Side-chain preferences at the interface between a nanobody and a bacterial isomerase

Target sequence: MTLPEKLNIHKRSSELELVYPNNYSVRLSAEYLRVFSPSAEVQGHAQGKDILQYGKRNVQFLDIEPQGNYAIKINFSDGHDTGIYSWDYLYELATEYEKNWANYLERLSREKKSRTPLFIDAVTD

Starting nanobody sequence: QLQLVESGGGLVQAGGSMRLSCAASRNIILYTMGWHRQAPGKQRELVAKIFIASIGYADSVKGRFTISRDNTKNTVYLQMNSLKVEDTAVYYCAADRGEDEWDYWGQGTQVTVSS

Here is the predicted structure of the unmutated complex.
Amino acid sequence: MTLPEKLNIHKRSSELELVYPNNYSVRLSAEYLRVFSPSAEVQGHAQGKDILQYGKRNVQFLDIEPQGNYAIKINFSDGHDTGIYSWDYLYELATEYEKNWANYLERLSREKKSRTPLFIDAVTD
Amino acid sequence: QLQLVESGGGLVQAGGSMRLSCAASRNIILYTMGWHRQAPGKQRELVAKIFIASIGYADSVKGRFTISRDNTKNTVYLQMNSLKVEDTAVYYCAADRGEDEWDYWGQGTQVTVSS
Repeated sequence: MTLPEKLNIHKRSSELELVYPNNYSVRLSAEYLRVFSPSAEVQGHAQGKDILQYGKRNVQFLDIEPQGNYAIKINFSDGHDTGIYSWDYLYELATEYEKNWANYLERLSREKKSRTPLFIDAVTD
Repeated sequence: QLQLVESGGGLVQAGGSMRLSCAASRNIILYTMGWHRQAPGKQRELVAKIFIASIGYADSVKGRFTISRDNTKNTVYLQMNSLKVEDTAVYYCAADRGEDEWDYWGQGTQVTVSS
């Protein structure tokens, strides 16, 4: 189990910062965590059946709750609250960021979807 | 709105032991919890910190002090053994989970070590 030494929540930028040993630190955006949520609603029940998440550019954290000592649950501003992120999954998301994000952007393009919501954004800070 | 209340301080003879407690008003498992101390006329210094299984100590207390927590009680402890007169200070519990370090502080508890 790859456990961070410290967790910082950056409210204004909606980023989760994970500080690991040997000065390895990463900031994961709420959008990234949202579109790679481990929830069955996103990942599906069968291999290769994940559901493309789009329009999530402005998603923010509403709450981050512990799940024992082994995971966190993240509640997002778009109502998604079923993702439970193990420490190992967070480490995977951190170390695989460049690959995951590139693949996500390619899939958005191929499926003619966007990171941007379809309607006028609500006024927020 | 995390509130922290320290207890367990008092007078102890050099070589003795004391345990401080810090009760939190809500779940603290995702916070880095720390004990700081401030002796008269000195700057406040971090003594010990804990995040889940990650623990750190100031060199001046290594081997003598132990930080621990009980998440079912939302409480952090500082076990202080082999106390020295130099450990005399007000001890503060603090919590950190944001962009600014140590956003939440308790009121402090006095520890006095007599020779």

The target was a gammaproteobacterial protein annotated as 1-(5-phosphoribosyl)-5-((5-phosphoribosylamino)methylideneamino)imidazole-4-carboxamide isomerase, possibly a single domain of it. The site comprised the strand from E5 to H10, the preceding loop residues L3 and P4, the strand residues I64, E65, P66 and I72, the loop residues G68 and N69, and the helical residue W87. Both chains are numbered sequentially, so positions in the 115-residue nanobody do not follow an antibody numbering scheme. All structures and binding changes described here were predicted by a computational model, not observed in experiments.

In the starting complex, the binder's CDR1 placed I29 and L30 on the largely hydrophobic surface around target P66. CDR2 covered target L3 to L7 with F51, I52 and S54. In CDR3, D96 formed a salt bridge with target K6, R97 made a backbone hydrogen bond with target I9, and E99 engaged target H10. Each mutant was compared with its parent sequence, meaning the best design up to that point.

The first mutant carried E99S, replacing a glutamate that lay against target H10 and hydrogen-bonded to it. Computed binding went down sharply. The mutant could not be placed reliably on the target, so its contacts were unknown. Serine is short and uncharged, and it probably could not stand in for glutamate at the histidine.

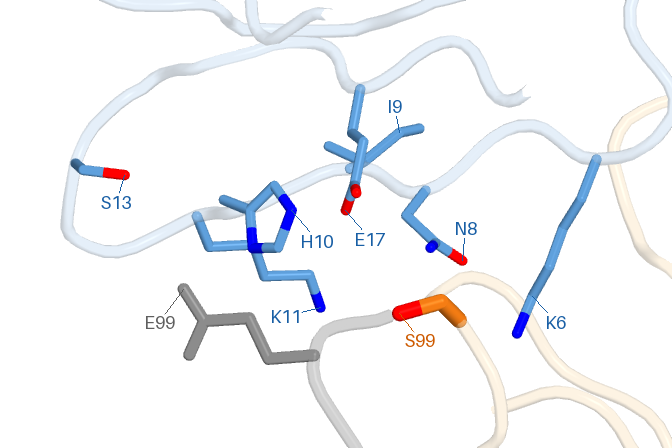
E99S laid onto the parent's pose near target I9, H10 and K11, with the old side chain in gray, the new one in orange and target residues in blue. Here and below, any dashes link polar atoms that lie close in one sampled model; only those that persist from model to model count as bonds in the text.

In N27W/L30Y/G98S, the binder's N27 had only grazed target P66, and G98 target N8 and I9, whereas L30 had rested against target I64, E65, P66, I72 and W87. This mutant ranked far worse and gave no dependable complex. A bulky tyrosine with a polar hydroxyl may have fitted poorly in the leucine's place, although the swaps could not be assessed separately.

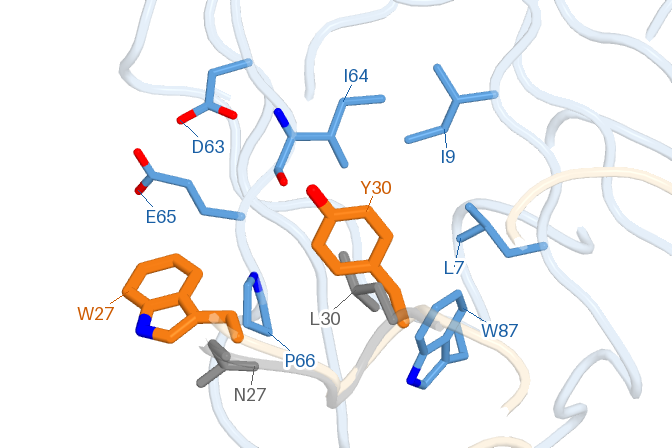
L30Y and N27W laid onto the parent's pose, with target I64, E65, P66 and W87.

L30A changed only the leucine lying among target I64, E65, P66, I72 and W87. Predicted affinity was much lower, and the binding mode was uncertain. Alanine is also nonpolar, so the likely cause was a loss of volume, with a methyl group leaving uncovered the surface that leucine had buried.

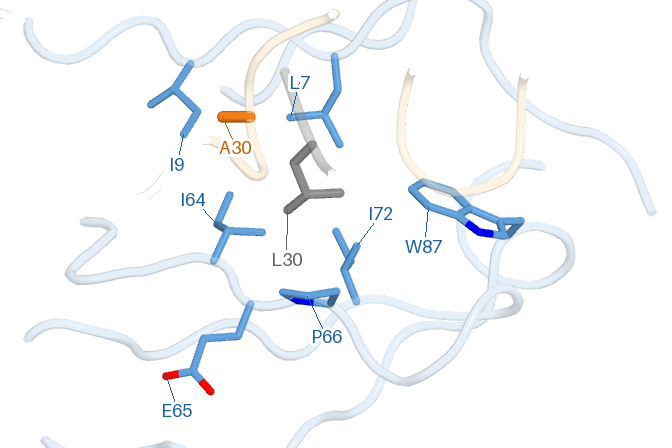
L30A with target I64, E65, P66, I72 and W87.

N27S/L30A/F51W combined that alanine with swaps at the binder's peripheral N27 and at F51, whose ring had lain along target P4, E5, K6 and L7. The predicted effect was strongly negative, again without a reliable structure. L30A could have accounted for the loss alone, so the result showed only that the other swaps did not compensate for it.

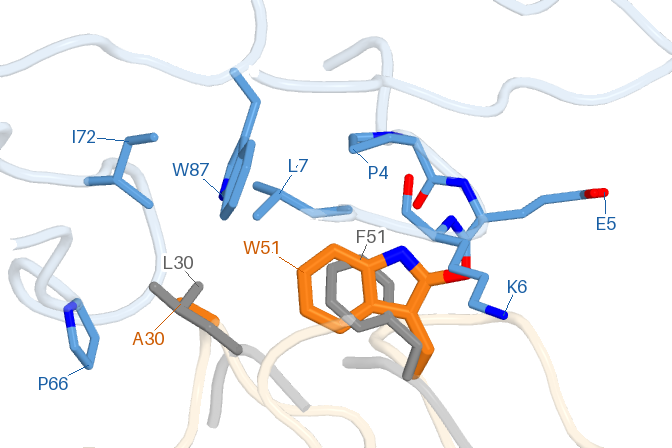
F51W and L30A with target P4 to L7, P66, I72 and W87.

T32S/F51Y/S54F/G98F altered the same binder ring together with S54, which had rested on target E5. T32 had brushed target E5 and K6, and G98 target N8 and I9. The mutant ranked far below the parent sequence, and no trustworthy pose emerged. Putting aromatic rings in place of small residues may have crowded the target strand, but no single swap could be blamed.

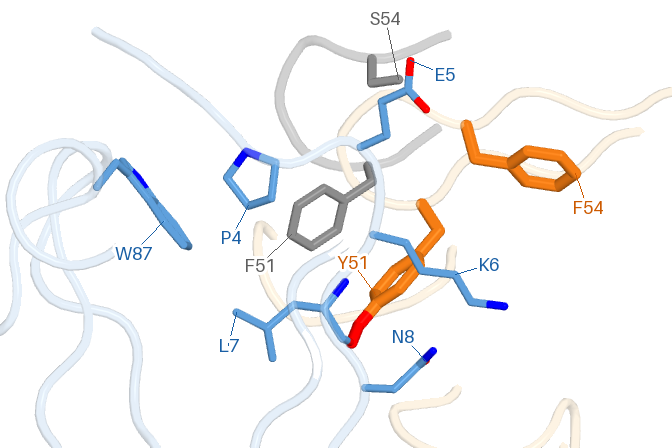
F51Y and S54F with target P4 to N8 and W87.

I29F/I52L/I55T/R97L involved all three CDRs. The binder's I29 had touched target P66, I52 had touched target L3 and W87, and R97 had packed and hydrogen-bonded with target I9, while I55 had no persistent partner. Computed binding went up, and this mutant became the parent sequence. F29 reached target N69 as well as P66, L52 met target P4 and W87, and T55 stayed clear of the target. L97 kept the contacts with target I9 and added L7. Better nonpolar packing was a plausible explanation, though the gain belonged to the set as a whole.

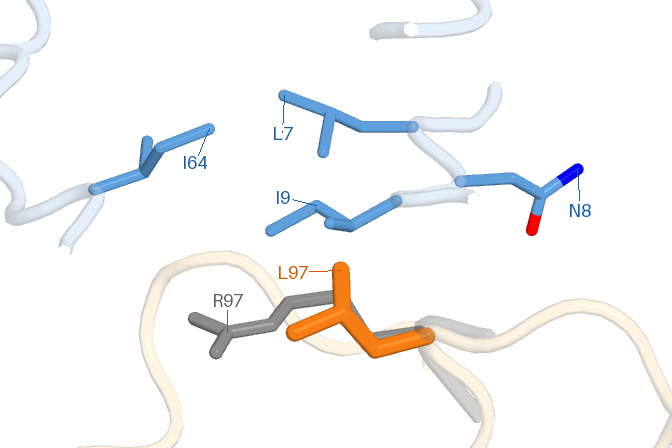
R97L with target L7, N8, I9 and I64.

F29I/L30R/E99T replaced the phenylalanine on target P66 and N69, the leucine in the hydrophobic patch, and the glutamate, which in this parent touched target H10 and formed a salt bridge with target R12. Predicted affinity was far lower, and the complex could not be modelled with confidence. Burying an arginine among nonpolar groups and removing the acid would each be expected to cost binding, but their shares were unresolved.

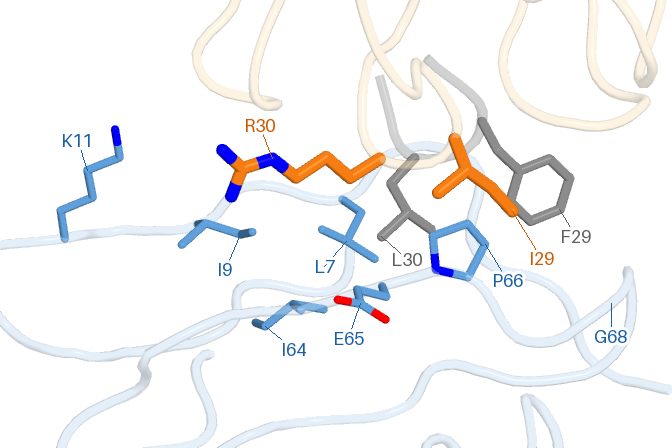
L30R and F29I laid onto the parent's pose, with target I64, E65, P66 and G68.

L30I/F51L/L52W/S54T changed the same leucine along with the binder's F51 (on target P4 to L7), L52 (on target P4 and W87) and S54 (on target E5). Computed binding fell steeply. I30 kept target P66, I72 and W87 and gained L7, but lost I64 and E65. L51 retained only target K6, W52 moved to target L3 and E5, and T54 made no lasting contact. Elsewhere, binder F29 left target P66, R26 formed salt bridges with target D63 and E65, and N27 hydrogen-bonded to the backbone of target G68. The binder appeared to have shifted, gaining polar contacts that did not make up for the lost packing.

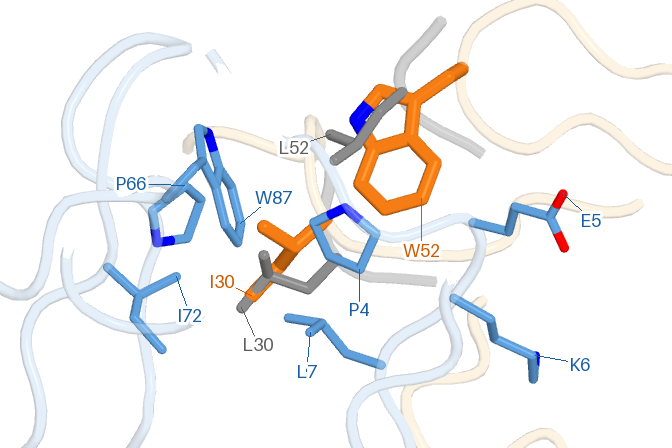
L30I and L52W with target P4 to L7, P66, I72 and W87.

L97R returned arginine to a position where leucine had packed against target L7 and I9 and bonded to the I9 backbone. The predicted effect was positive, and the swap was carried forward. R97 made the same contacts, so these did not explain the gain. The result did suggest that R97L had not been the helpful part of the earlier combination.

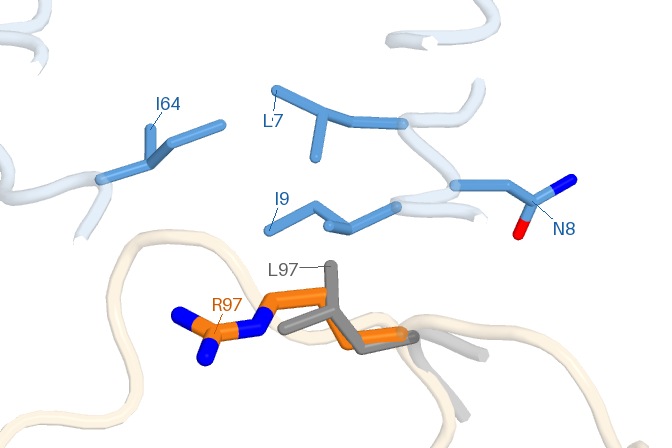
L97R with target L7, N8, I9 and I64.

E99D shortened a glutamate that now lay against target H10 and hydrogen-bonded to the backbone of target K11 and R12. It ranked far worse, with no well-defined placement on the target. Because aspartate keeps the negative charge, the loss implied that the reach of the side chain mattered.

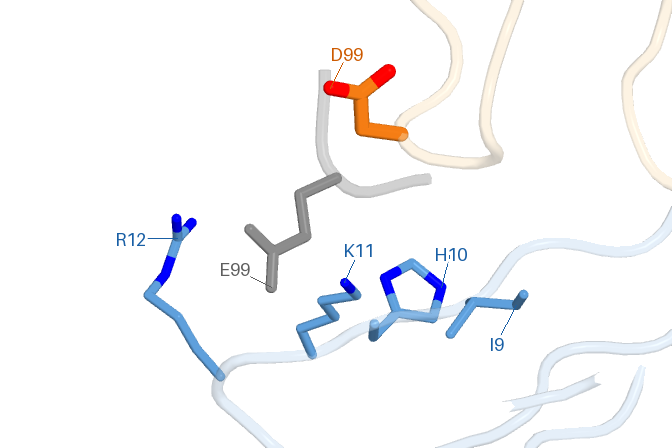
E99D with target I9, H10, K11 and R12.

In F29I/A53E/R97Q, the binder's F29 had contacted target P66 and N69, A53 had scarcely reached target L3, and R97 had lain on target L7 and I9. Predicted affinity was higher, making this the new parent sequence. I29 touched only target P66, E53 packed against target L3, and Q97 preserved the packing and backbone bond with target I9. The longer side chain at position 53 may have helped by covering L3 while leaving its charge in solvent, but none of these swaps was tested alone.

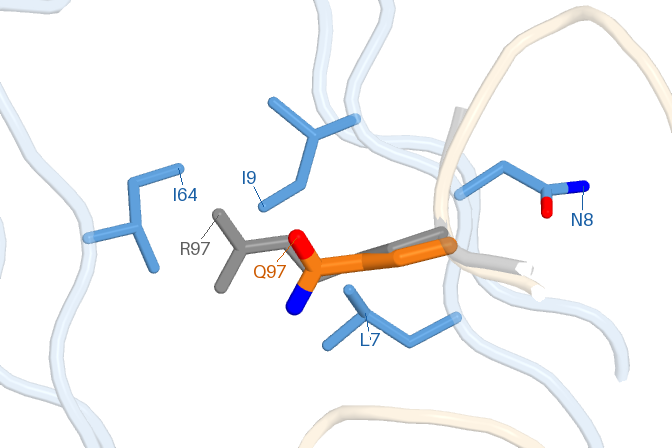
R97Q with target L7, N8, I9 and I64.

L30F put an aromatic ring in place of the leucine on target I64, E65, P66, I72 and W87. Computed binding dropped by a wide margin. F30 kept target I64, E65 and P66 and picked up I9, but no longer touched I72 or W87. Together with the alanine result, this suggested that the patch needed a particular size and shape as well as hydrophobicity.

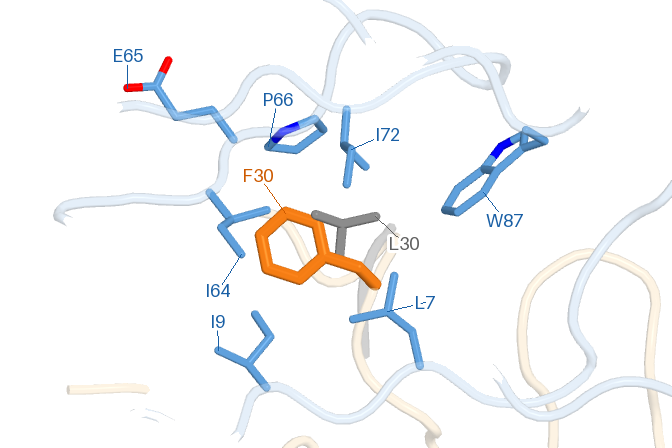
L30F with target I9, I64, E65, P66, I72 and W87.

E99D was then made in the current parent sequence, where the glutamate packed on target H10 and hydrogen-bonded to it. The predicted effect was large and negative. D99 only skimmed target N8, and binder Q97 lost both its packing and its backbone bond with target I9, although binder D100 gained a salt bridge with target K6. Removing one methylene group seemed enough to unseat CDR3 from the strand.

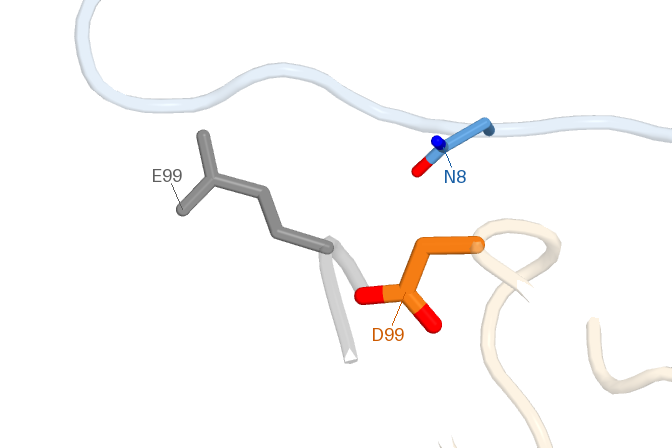
E99D with target N8, the old binder laid onto the new pose.

I29F/G98Y/E99Q replaced the isoleucine on target P66, the glycine lightly touching target N8 and I9, and the glutamate bonded to target H10. This mutant ranked much worse. F29 contacted target P66, N69 and W87, Y98 lay against target I9 and K11, and Q99 kept the packing and hydrogen bond with H10. The contacts therefore did not account for the loss, though the missing charge or the loss of glycine's backbone freedom might have.

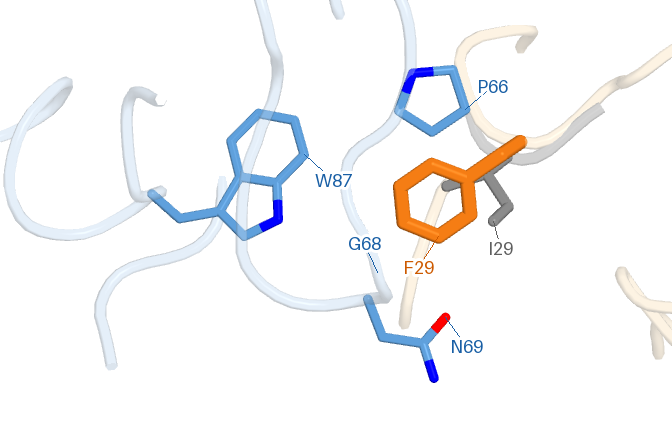
I29F with target P66, G68, N69 and W87.

Q97I exchanged the glutamine that rested on target I9 and bonded to its backbone. Predicted affinity was essentially unchanged, and the parent sequence was retained. I97 kept both interactions and also touched target L7. Arginine, leucine, glutamine and isoleucine had all supported the main-chain bond, which probably explained the tolerance of this position, and a more hydrophobic side chain brought no evident benefit.

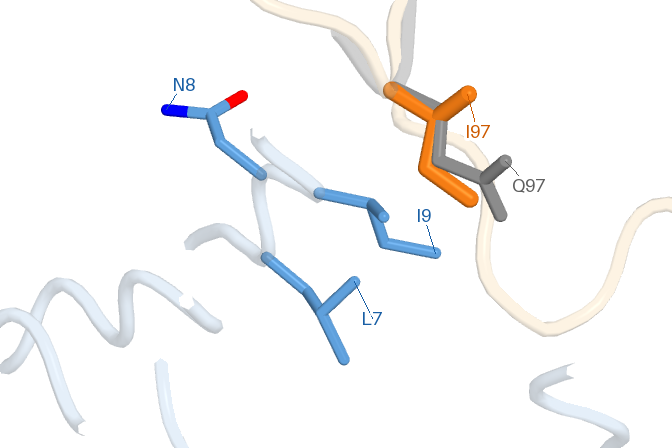
Q97I with target L7, N8 and I9.

E99Q converted the acid that engaged target H10 into an amide of nearly the same size. Computed binding went down greatly. Q99 made only glancing contact with target N8 and I9. As with aspartate, binder Q97 lost its hold on target I9 while binder D100 paired with target K6. Since neither the shorter acid nor the neutral amide could replace glutamate, position 99 apparently required both length and charge.

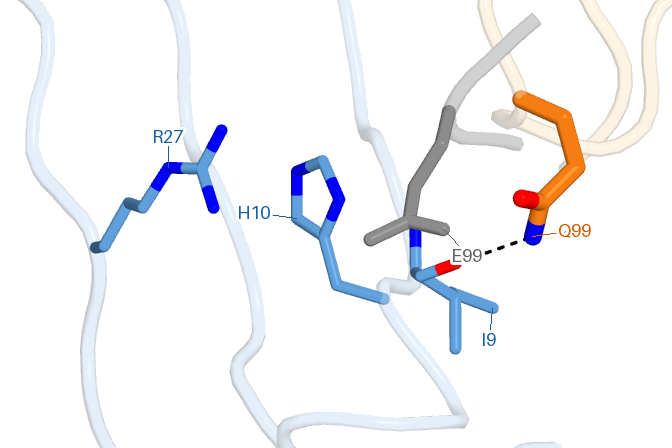
E99Q with target I9, H10 and R27.

The best design overall was the one produced by F29I/A53E/R97Q. It ranked far better than the starting nanobody, differed from it by I52L/A53E/I55T/R97Q, and had a confidently predicted interface.

Its sequence was: QLQLVESGGGLVQAGGSMRLSCAASRNIILYTMGWHRQAPGKQRELVAKIFLESTGYADSVKGRFTISRDNTKNTVYLQMNSLKVEDTAVYYCAADQGEDEWDYWGQGTQVTVSS

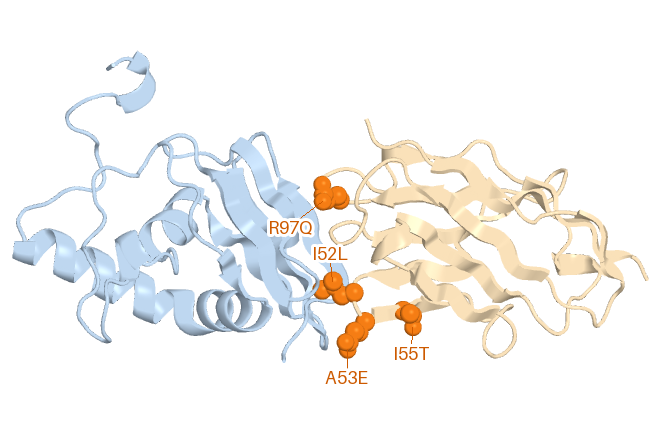
The whole final complex, with the target in pale blue, the binder in pale orange and the side chains changed by I52L/A53E/I55T/R97Q as orange spheres.

Taken together, the predictions favored a binder anchored by L30 and E99. Position 30 called for leucine against target I64, E65, P66, I72 and W87, and position 99 for glutamate beside target H10. The interface was supported by binder F51 along target P4 to L7, by the salt bridge from D96 to target K6, and by the backbone bond from position 97 to target I9. The evidence for keeping F51 and D96 was less direct, since F51 was changed only alongside other swaps and D96 was never varied. Position 97 accepted several side chains, with arginine ranking above leucine and glutamine about level with isoleucine.

Around this core, the best design placed I29 on target P66, L52 on target L3, P4 and W87, E53 on target L3 and S54 on target E5, and its framework residue N71 hydrogen-bonded to target N69. The predictions argued against shrinking or enlarging L30, against shortening or neutralizing E99 and, more tentatively, against aromatic bulk at positions 52, 54 and 98. They favored leaving both anchors intact and varying the rim, because contacts gained elsewhere never restored computed binding once an anchor had been changed.